User: The target is a CarD family transcriptional regulator from Eubacteriales, possibly just one domain of it: MYTVGEKVAHPMHGAGVIEQILPREEGGKERLFYLLRLCVGSMTLLLPCDSCGAVGLRPTVSREEAQNLLDSLEEIPVCQEGNWNQRYKDNMQRIRSGDLEQVAVVIRSLRRRDGQKNLSTGERKMLSSAKKILVSELSLVLEQDYGQIEHIVEKTLV

The starting binder is a nanobody, numbered sequentially along its chain: QVQLVESGGGLVQAGGSLRLSCAASRRTSDIYAMAWFRQAPGKEREFVAKIRWLIGETTYGDSVKGRFTISRDKGKNTVYLQMDSLKPEDTAVYYCAAQKDYSTSLDEDEFDYWGQGTQVTVSS

Modelled complex:
Amino acid sequence: MYTVGEKVAHPMHGAGVIEQILPREEGGKERLFYLLRLCVGSMTLLLPCDSCGAVGLRPTVSREEAQNLLDSLEEIPVCQEGNWNQRYKDNMQRIRSGDLEQVAVVIRSLRRRDGQKNLSTGERKMLSSAKKILVSELSLVLEQDYGQIEHIVEKTLV
Amino acid sequence: QVQLVESGGGLVQAGGSLRLSCAASRRTSDIYAMAWFRQAPGKEREFVAKIRWLIGETTYGDSVKGRFTISRDKGKNTVYLQMDSLKPEDTAVYYCAAQKDYSTSLDEDEFDYWGQGTQVTVSS
Repeated sequence: MYTVGEKVAHPMHGAGVIEQILPREEGGKERLFYLLRLCVGSMTLLLPCDSCGAVGLRPTVSREEAQNLLDSLEEIPVCQEGNWNQRYKDNMQRIRSGDLEQVAVVIRSLRRRDGQKNLSTGERKMLSSAKKILVSELSLVLEQDYGQIEHIVEKTLV
Repeated sequence: QVQLVESGGGLVQAGGSLRLSCAASRRTSDIYAMAWFRQAPGKEREFVAKIRWLIGETTYGDSVKGRFTISRDKGKNTVYLQMDSLKPEDTAVYYCAAQKDYSTSLDEDEFDYWGQGTQVTVSS
């Protein structure tokens, strides 16, 4: 169970902070919700505390882990094996894994492919989502400006 | 291809400490994680500890948690296992292993490269 002020990562919306824990009545039963403030878009989410595991909510990486990843972006491999369908499924699995290193693989692989051929609409949306996930978590954990982290990622993961 | 060479094994008394090292090839940089396994005589190979190469996240087997510490030095392409509060049941051949690709499994089948092993003997 997370506490107020804890930094967490949503697998689809990126990193944020547990702002409040609120009781809400649903169908005659009281249920606890996290009020999660996302880094991107200044949005908030209400998530049932009892369903966070099924959603895939997780603690952020540590500050040391985030810094190690940021310092090592140049070492992220490119994975382009298989046909388009295989690559798309593999990349989606990497994003859904909740592993920032795997998310970085997706970013670099799609950016490399884009330099060779135009990305499909689906691949462009996937690239945008992967960048949001990686940049928001690094920015939140390292307490650095989103735009600065985004720039480093854009410059390095090519 | 990654080549792994372990060192630092030996004989130590119970309660003592030992530090294992495993050097990896500097020219191979496609490693996702490094790990230590061990195998006592007549037993199956057992997961000991794992470290993510780029981010440094660690995972430990239950029997060694709190006593062993895995670490790495990326500049030397080396992973270490600091073994404290050693017990006779820690006696085994310790193997260095590396994962090439992402995996959440700790099964030995998920590790692509293996060292030759180094003997650790803990006397009572």

Where do they meet?

Expert: The site includes the target's helical residues E65, N68, L69, S72, E75, S97, E101 and Q102, and its loop residues V61, I76 and D99. The nanobody reaches it with Y32 in CDR1, R52, L54, I55 and E57 in CDR2, Y102 in CDR3, and K74 in the framework. All the structures and binding effects discussed here come from prediction rather than measurement.

User: What does D101→Y do in the binder's CDR3?

Expert: The aspartate has no steady contact with the target, yet the variant is a poorer predicted binder. It has no reliable pose, and the contacts don't explain the loss. The starting sequence remains the working design.

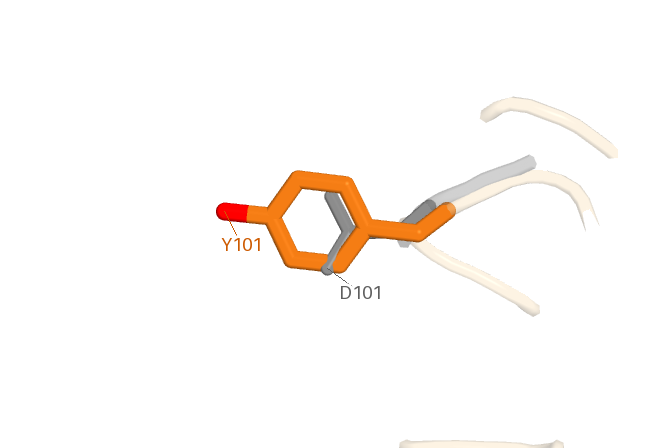
D101→Y is overlaid on the earlier pose, with the old side chain gray and the new one orange; target residues, blue in these close-ups, are too distant to appear. These views use one predicted model apiece and draw its polar contacts as dashes; some don't hold up in repeat predictions, and the text doesn't count them.

User: And G56→D in CDR2?

Expert: This glycine only grazes the target's N68. With aspartate, the nanobody is a much poorer predicted binder and cannot be placed with confidence. The loop may need glycine's backbone freedom, or the added negative charge may be unwelcome beside an acidic surface.

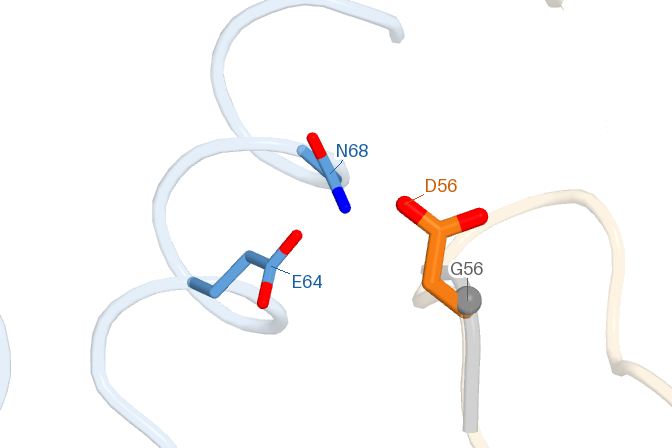
G56→D is overlaid on the earlier pose near target E64 and N68.

User: R52, also in CDR2, forms salt bridges with the target's D99 and E101. What happens with R52→S?

Expert: The result is a far poorer predicted binder, with no dependable pose. Serine is short and neutral, so it presumably leaves both carboxylates without their positive partner.

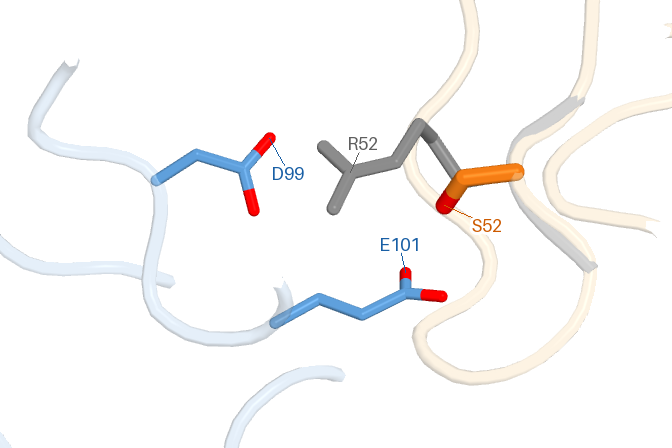
R52→S is overlaid on the earlier pose beside target D99 and E101.

User: How about Y102→F in CDR3?

Expert: The tyrosine rests against the target's S97, D99 and Q102. Removing its hydroxyl gives a poorer predicted binder, so tyrosine stays for now. The placement becomes uncertain, and since the hydroxyl had no identified hydrogen bond to the target, the cause is unclear.

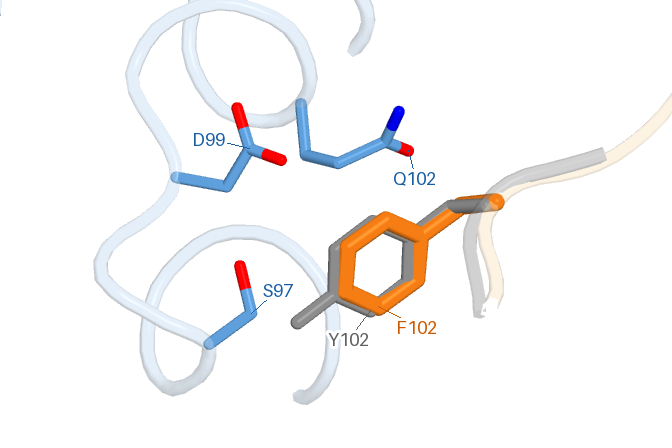
Y102→F is shown with target S97, D99 and Q102.

User: What about L54→P in CDR2?

Expert: The leucine lies against the target's S72, E75 and E101. The proline variant is a much poorer predicted binder and finds no convincing pose. Proline has less reach and restricts the backbone, so it could both shrink the contact and distort the loop.

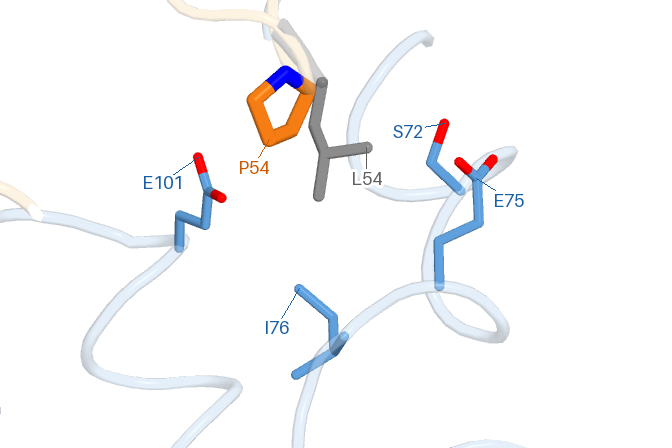
L54→P is overlaid on the earlier pose among target S72, E75, I76 and E101.

User: In CDR1, Y32 hydrogen-bonds to the target's D99 and packs against its E101. How does Y32→F fare?

Expert: It is a far better predicted binder and becomes the working design. The ring still meets target E101, while the hydrogen bond is gone, so the contacts alone don't account for the gain. Possibly that bond did not repay the cost of stripping water from the hydroxyl.

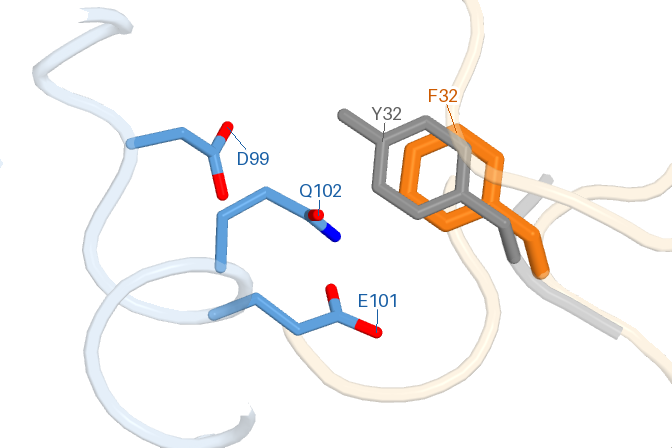
Y32→F is shown with target D99, E101 and Q102.

User: Suppose F32→I and Y102→R come together.

Expert: In the working design, the binder's F32 leans on target E101, and its Y102 on target D99 and Q102. The pair makes a much poorer predicted binder, with no trustworthy pose. Losing two flat rings may cost more packing than an arginine near the target's D99 can recover, but neither substitution can be blamed individually.

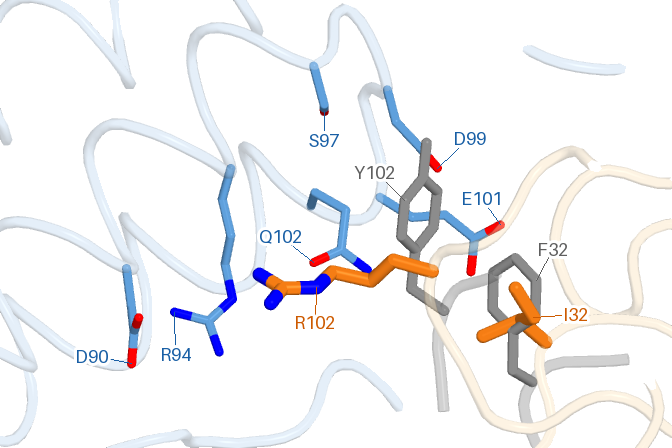
F32→I and Y102→R are shown with target D90, R94, S97, D99, E101 and Q102.

User: And R52→G combined with L54→P?

Expert: The arginine pairs with the target's D99 and E101, and the leucine touches its S72, E75 and E101. This variant is a far poorer predicted binder whose position is unresolved. That fits the earlier single substitutions at these positions, although glycine's own share is unknown.

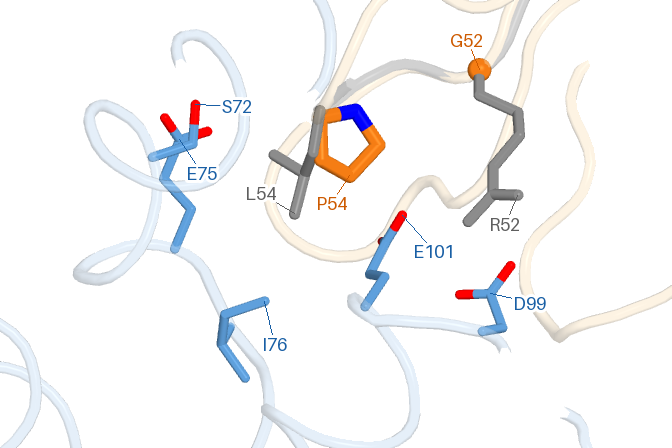
R52→G and L54→P are overlaid on the earlier pose with target S72, E75, I76, D99 and E101.

User: What does R52→Y do on its own?

Expert: It replaces the same two salt bridges' arginine with an aromatic residue, and a much poorer predicted binder results, again without a reliable pose. Tyrosine offers bulk and a hydrogen-bond donor but no charge. Together with serine, it suggests that the target's D99 and E101 call for a long, positive side chain.

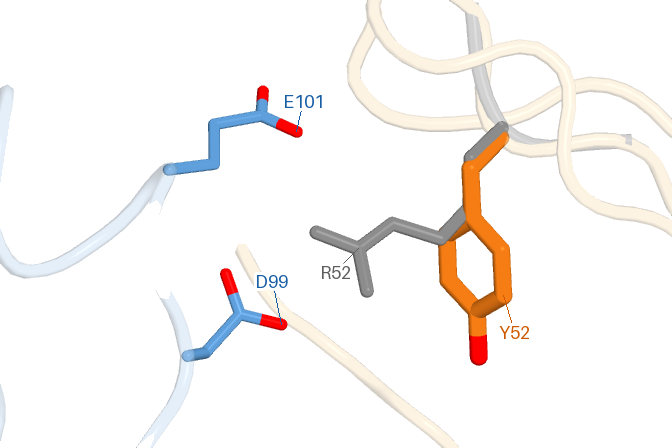
R52→Y is overlaid on the earlier pose beside target D99 and E101.

User: What happens with I55→K in CDR2?

Expert: The isoleucine currently packs against the target's L69, and its backbone hydrogen-bonds to target N68. Lysine makes the nanobody a far poorer predicted binder that has no settled placement. A backbone bond needs no particular side chain, so the likelier problem is putting a charge where a branched hydrocarbon met a leucine.

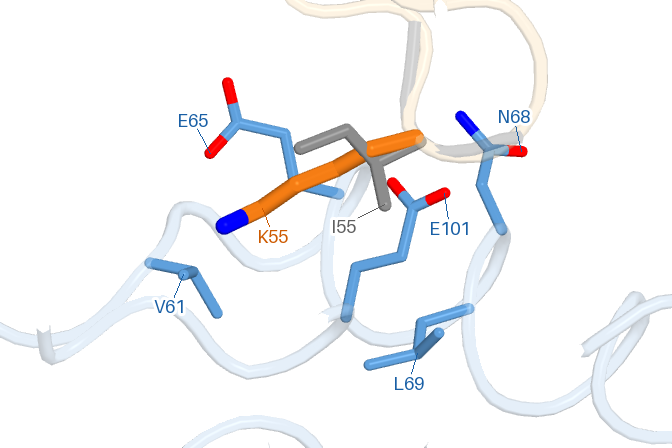
I55→K is overlaid on the earlier pose among target V61, E65, N68, L69 and E101.

User: And L54→I?

Expert: The leucine still contacts the target's S72, E75 and E101. Its isomer gives a better predicted binder, and the working design now carries I54 along with F32. Isoleucine keeps the contacts with target E75 and E101 and trades S72 for L69 and I76. Branching closer to the backbone seems to direct the same amount of hydrocarbon toward more hydrophobic partners.

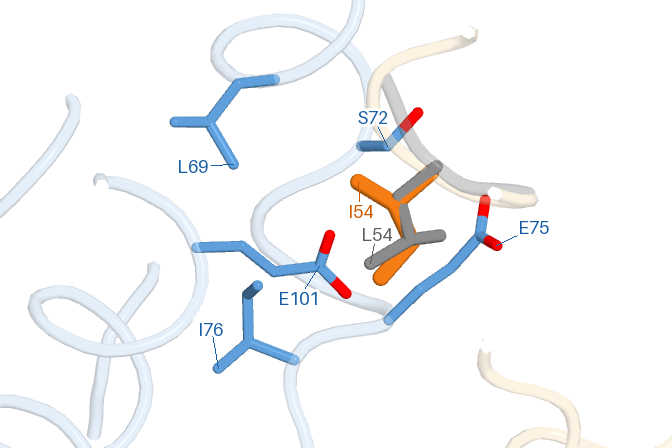
L54→I is shown with target L69, S72, E75, I76 and E101.

User: How does E57→R in CDR2 fare together with Y102→F?

Expert: The binder's E57 only brushes target E65, while its Y102 rests on target D99 and Q102. The combination is a better predicted binder, and both substitutions join the working design. R57 packs against target E65 and forms a salt bridge with it, and F102 touches target S97 as well as D99 and Q102.

Turning a like charge into an opposite one is a plausible source of the gain, especially as Y102→F alone was unfavorable. That was in a different background, though, and E57→R is never seen alone, so the credit belongs to the pair.

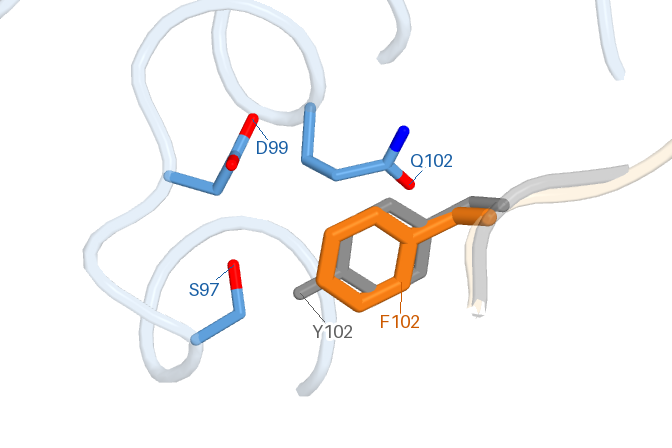
Y102→F, one of the two substitutions, is shown with target S97, D99 and Q102.

User: What about R57→Y from there?

Expert: The arginine has both packing and a salt bridge with the target's E65. With tyrosine, the variant is a much poorer predicted binder, so R57 stays. Y57 still packs on target E65 and hydrogen-bonds to its backbone, but the charge pair is lost.

Neighboring binder residues shift too. I54 loses target L69 and E101 and gains a backbone hydrogen bond with S72, while I55 moves from target E65 to E101. The new hydrogen bonds apparently do not make up for the missing salt bridge and rearranged packing.

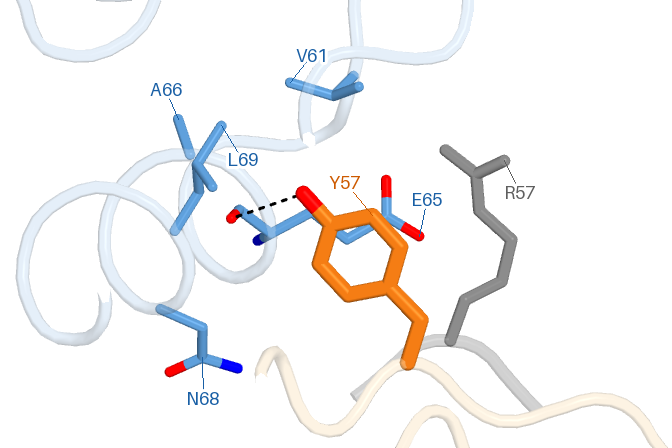
R57→Y is shown with target V61, E65, A66, N68 and L69.

User: And I55→R with G56→H?

Expert: The binder's I55 now sits against target E65 and keeps its backbone bond to N68, which G56 just grazes. Changing both yields a far poorer predicted binder with no credible pose. Their effects cannot be separated, but they echo the earlier losses from putting a charge at 55 and a side chain at 56.

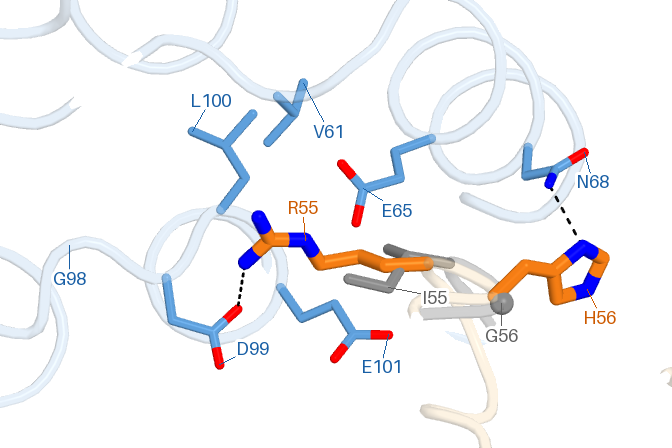
I55→R and G56→H are shown with target V61, E65, N68, G98, D99, L100 and E101.

User: What does I54→F do?

Expert: In the working design, the isoleucine contacts the target's L69, E75 and E101. Phenylalanine is a much poorer fit by prediction, making a far poorer predicted binder. The ring reaches target S72, E75 and E101 but not L69. Leucine had those same partners without faring so badly, so the ring's size or flat shape probably matters too.

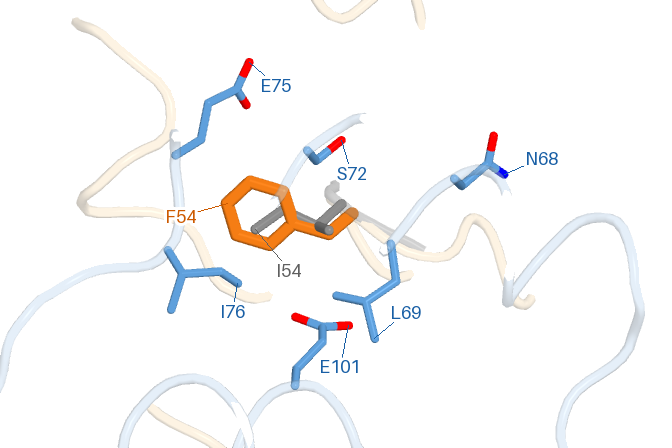
I54→F is shown with target N68, L69, S72, E75, I76 and E101.

User: And F102→D?

Expert: The binder's ring lies against the target's S97, D99 and Q102. Aspartate produces a far poorer predicted binder. It retains only the packing on target Q102 and brings its negative charge close to target D99, so repulsion and lost surface likely both contribute.

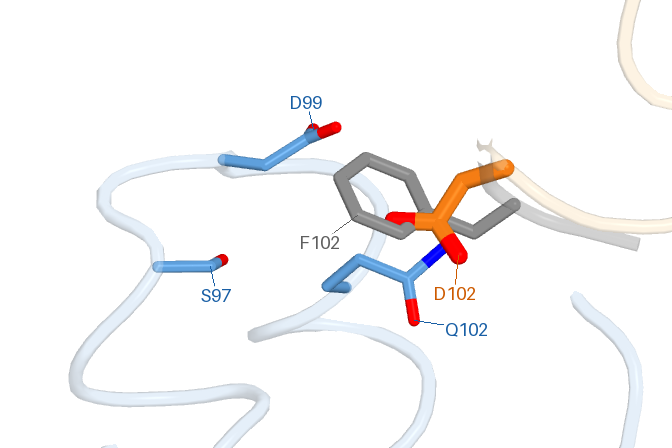
F102→D is shown with target S97, D99 and Q102.

User: Which design comes out best overall?

Expert: The one carrying Y32→F, L54→I, E57→R and Y102→F. It is a far better predicted binder than the start, and its modelled interface is confident.

Its sequence is: QVQLVESGGGLVQAGGSLRLSCAASRRTSDIFAMAWFRQAPGKEREFVAKIRWIIGRTTYGDSVKGRFTISRDKGKNTVYLQMDSLKPEDTAVYYCAAQKDFSTSLDEDEFDYWGQGTQVTVSS

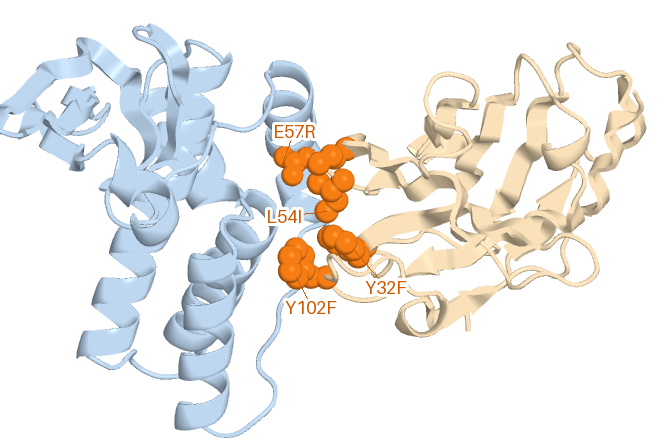
The final complex is shown with the target pale blue, the binder pale orange, and the side chains that differ from the start as orange spheres.

User: So what does this target want from a binder?

Expert: The predictions favor positive charges aimed at particular carboxylates, with close packing between them. Binder R52 pairs with target D99 and E101, and binder R57 with target E65. Framework K74 adds a salt bridge to target E75 and a hydrogen bond to S72, though no variant tests its importance.

Between those charges, the binder does best with isoleucine at 54, reaching the target's L69, isoleucine at 55, and glycine at 56. Position 32 favors phenylalanine over tyrosine against target E101. Position 102 suits an aromatic ring over target S97, D99 and Q102, with phenylalanine supported only alongside R57.

The predictions argue against giving up either arginine, putting proline or phenylalanine at 54, or placing aspartate at 56 or 102. Even the binder's D101, with no steady contact, is better kept than changed to tyrosine. Nor does an acidic site welcome positive charge everywhere: at 55, the hydrophobic side chain is favored.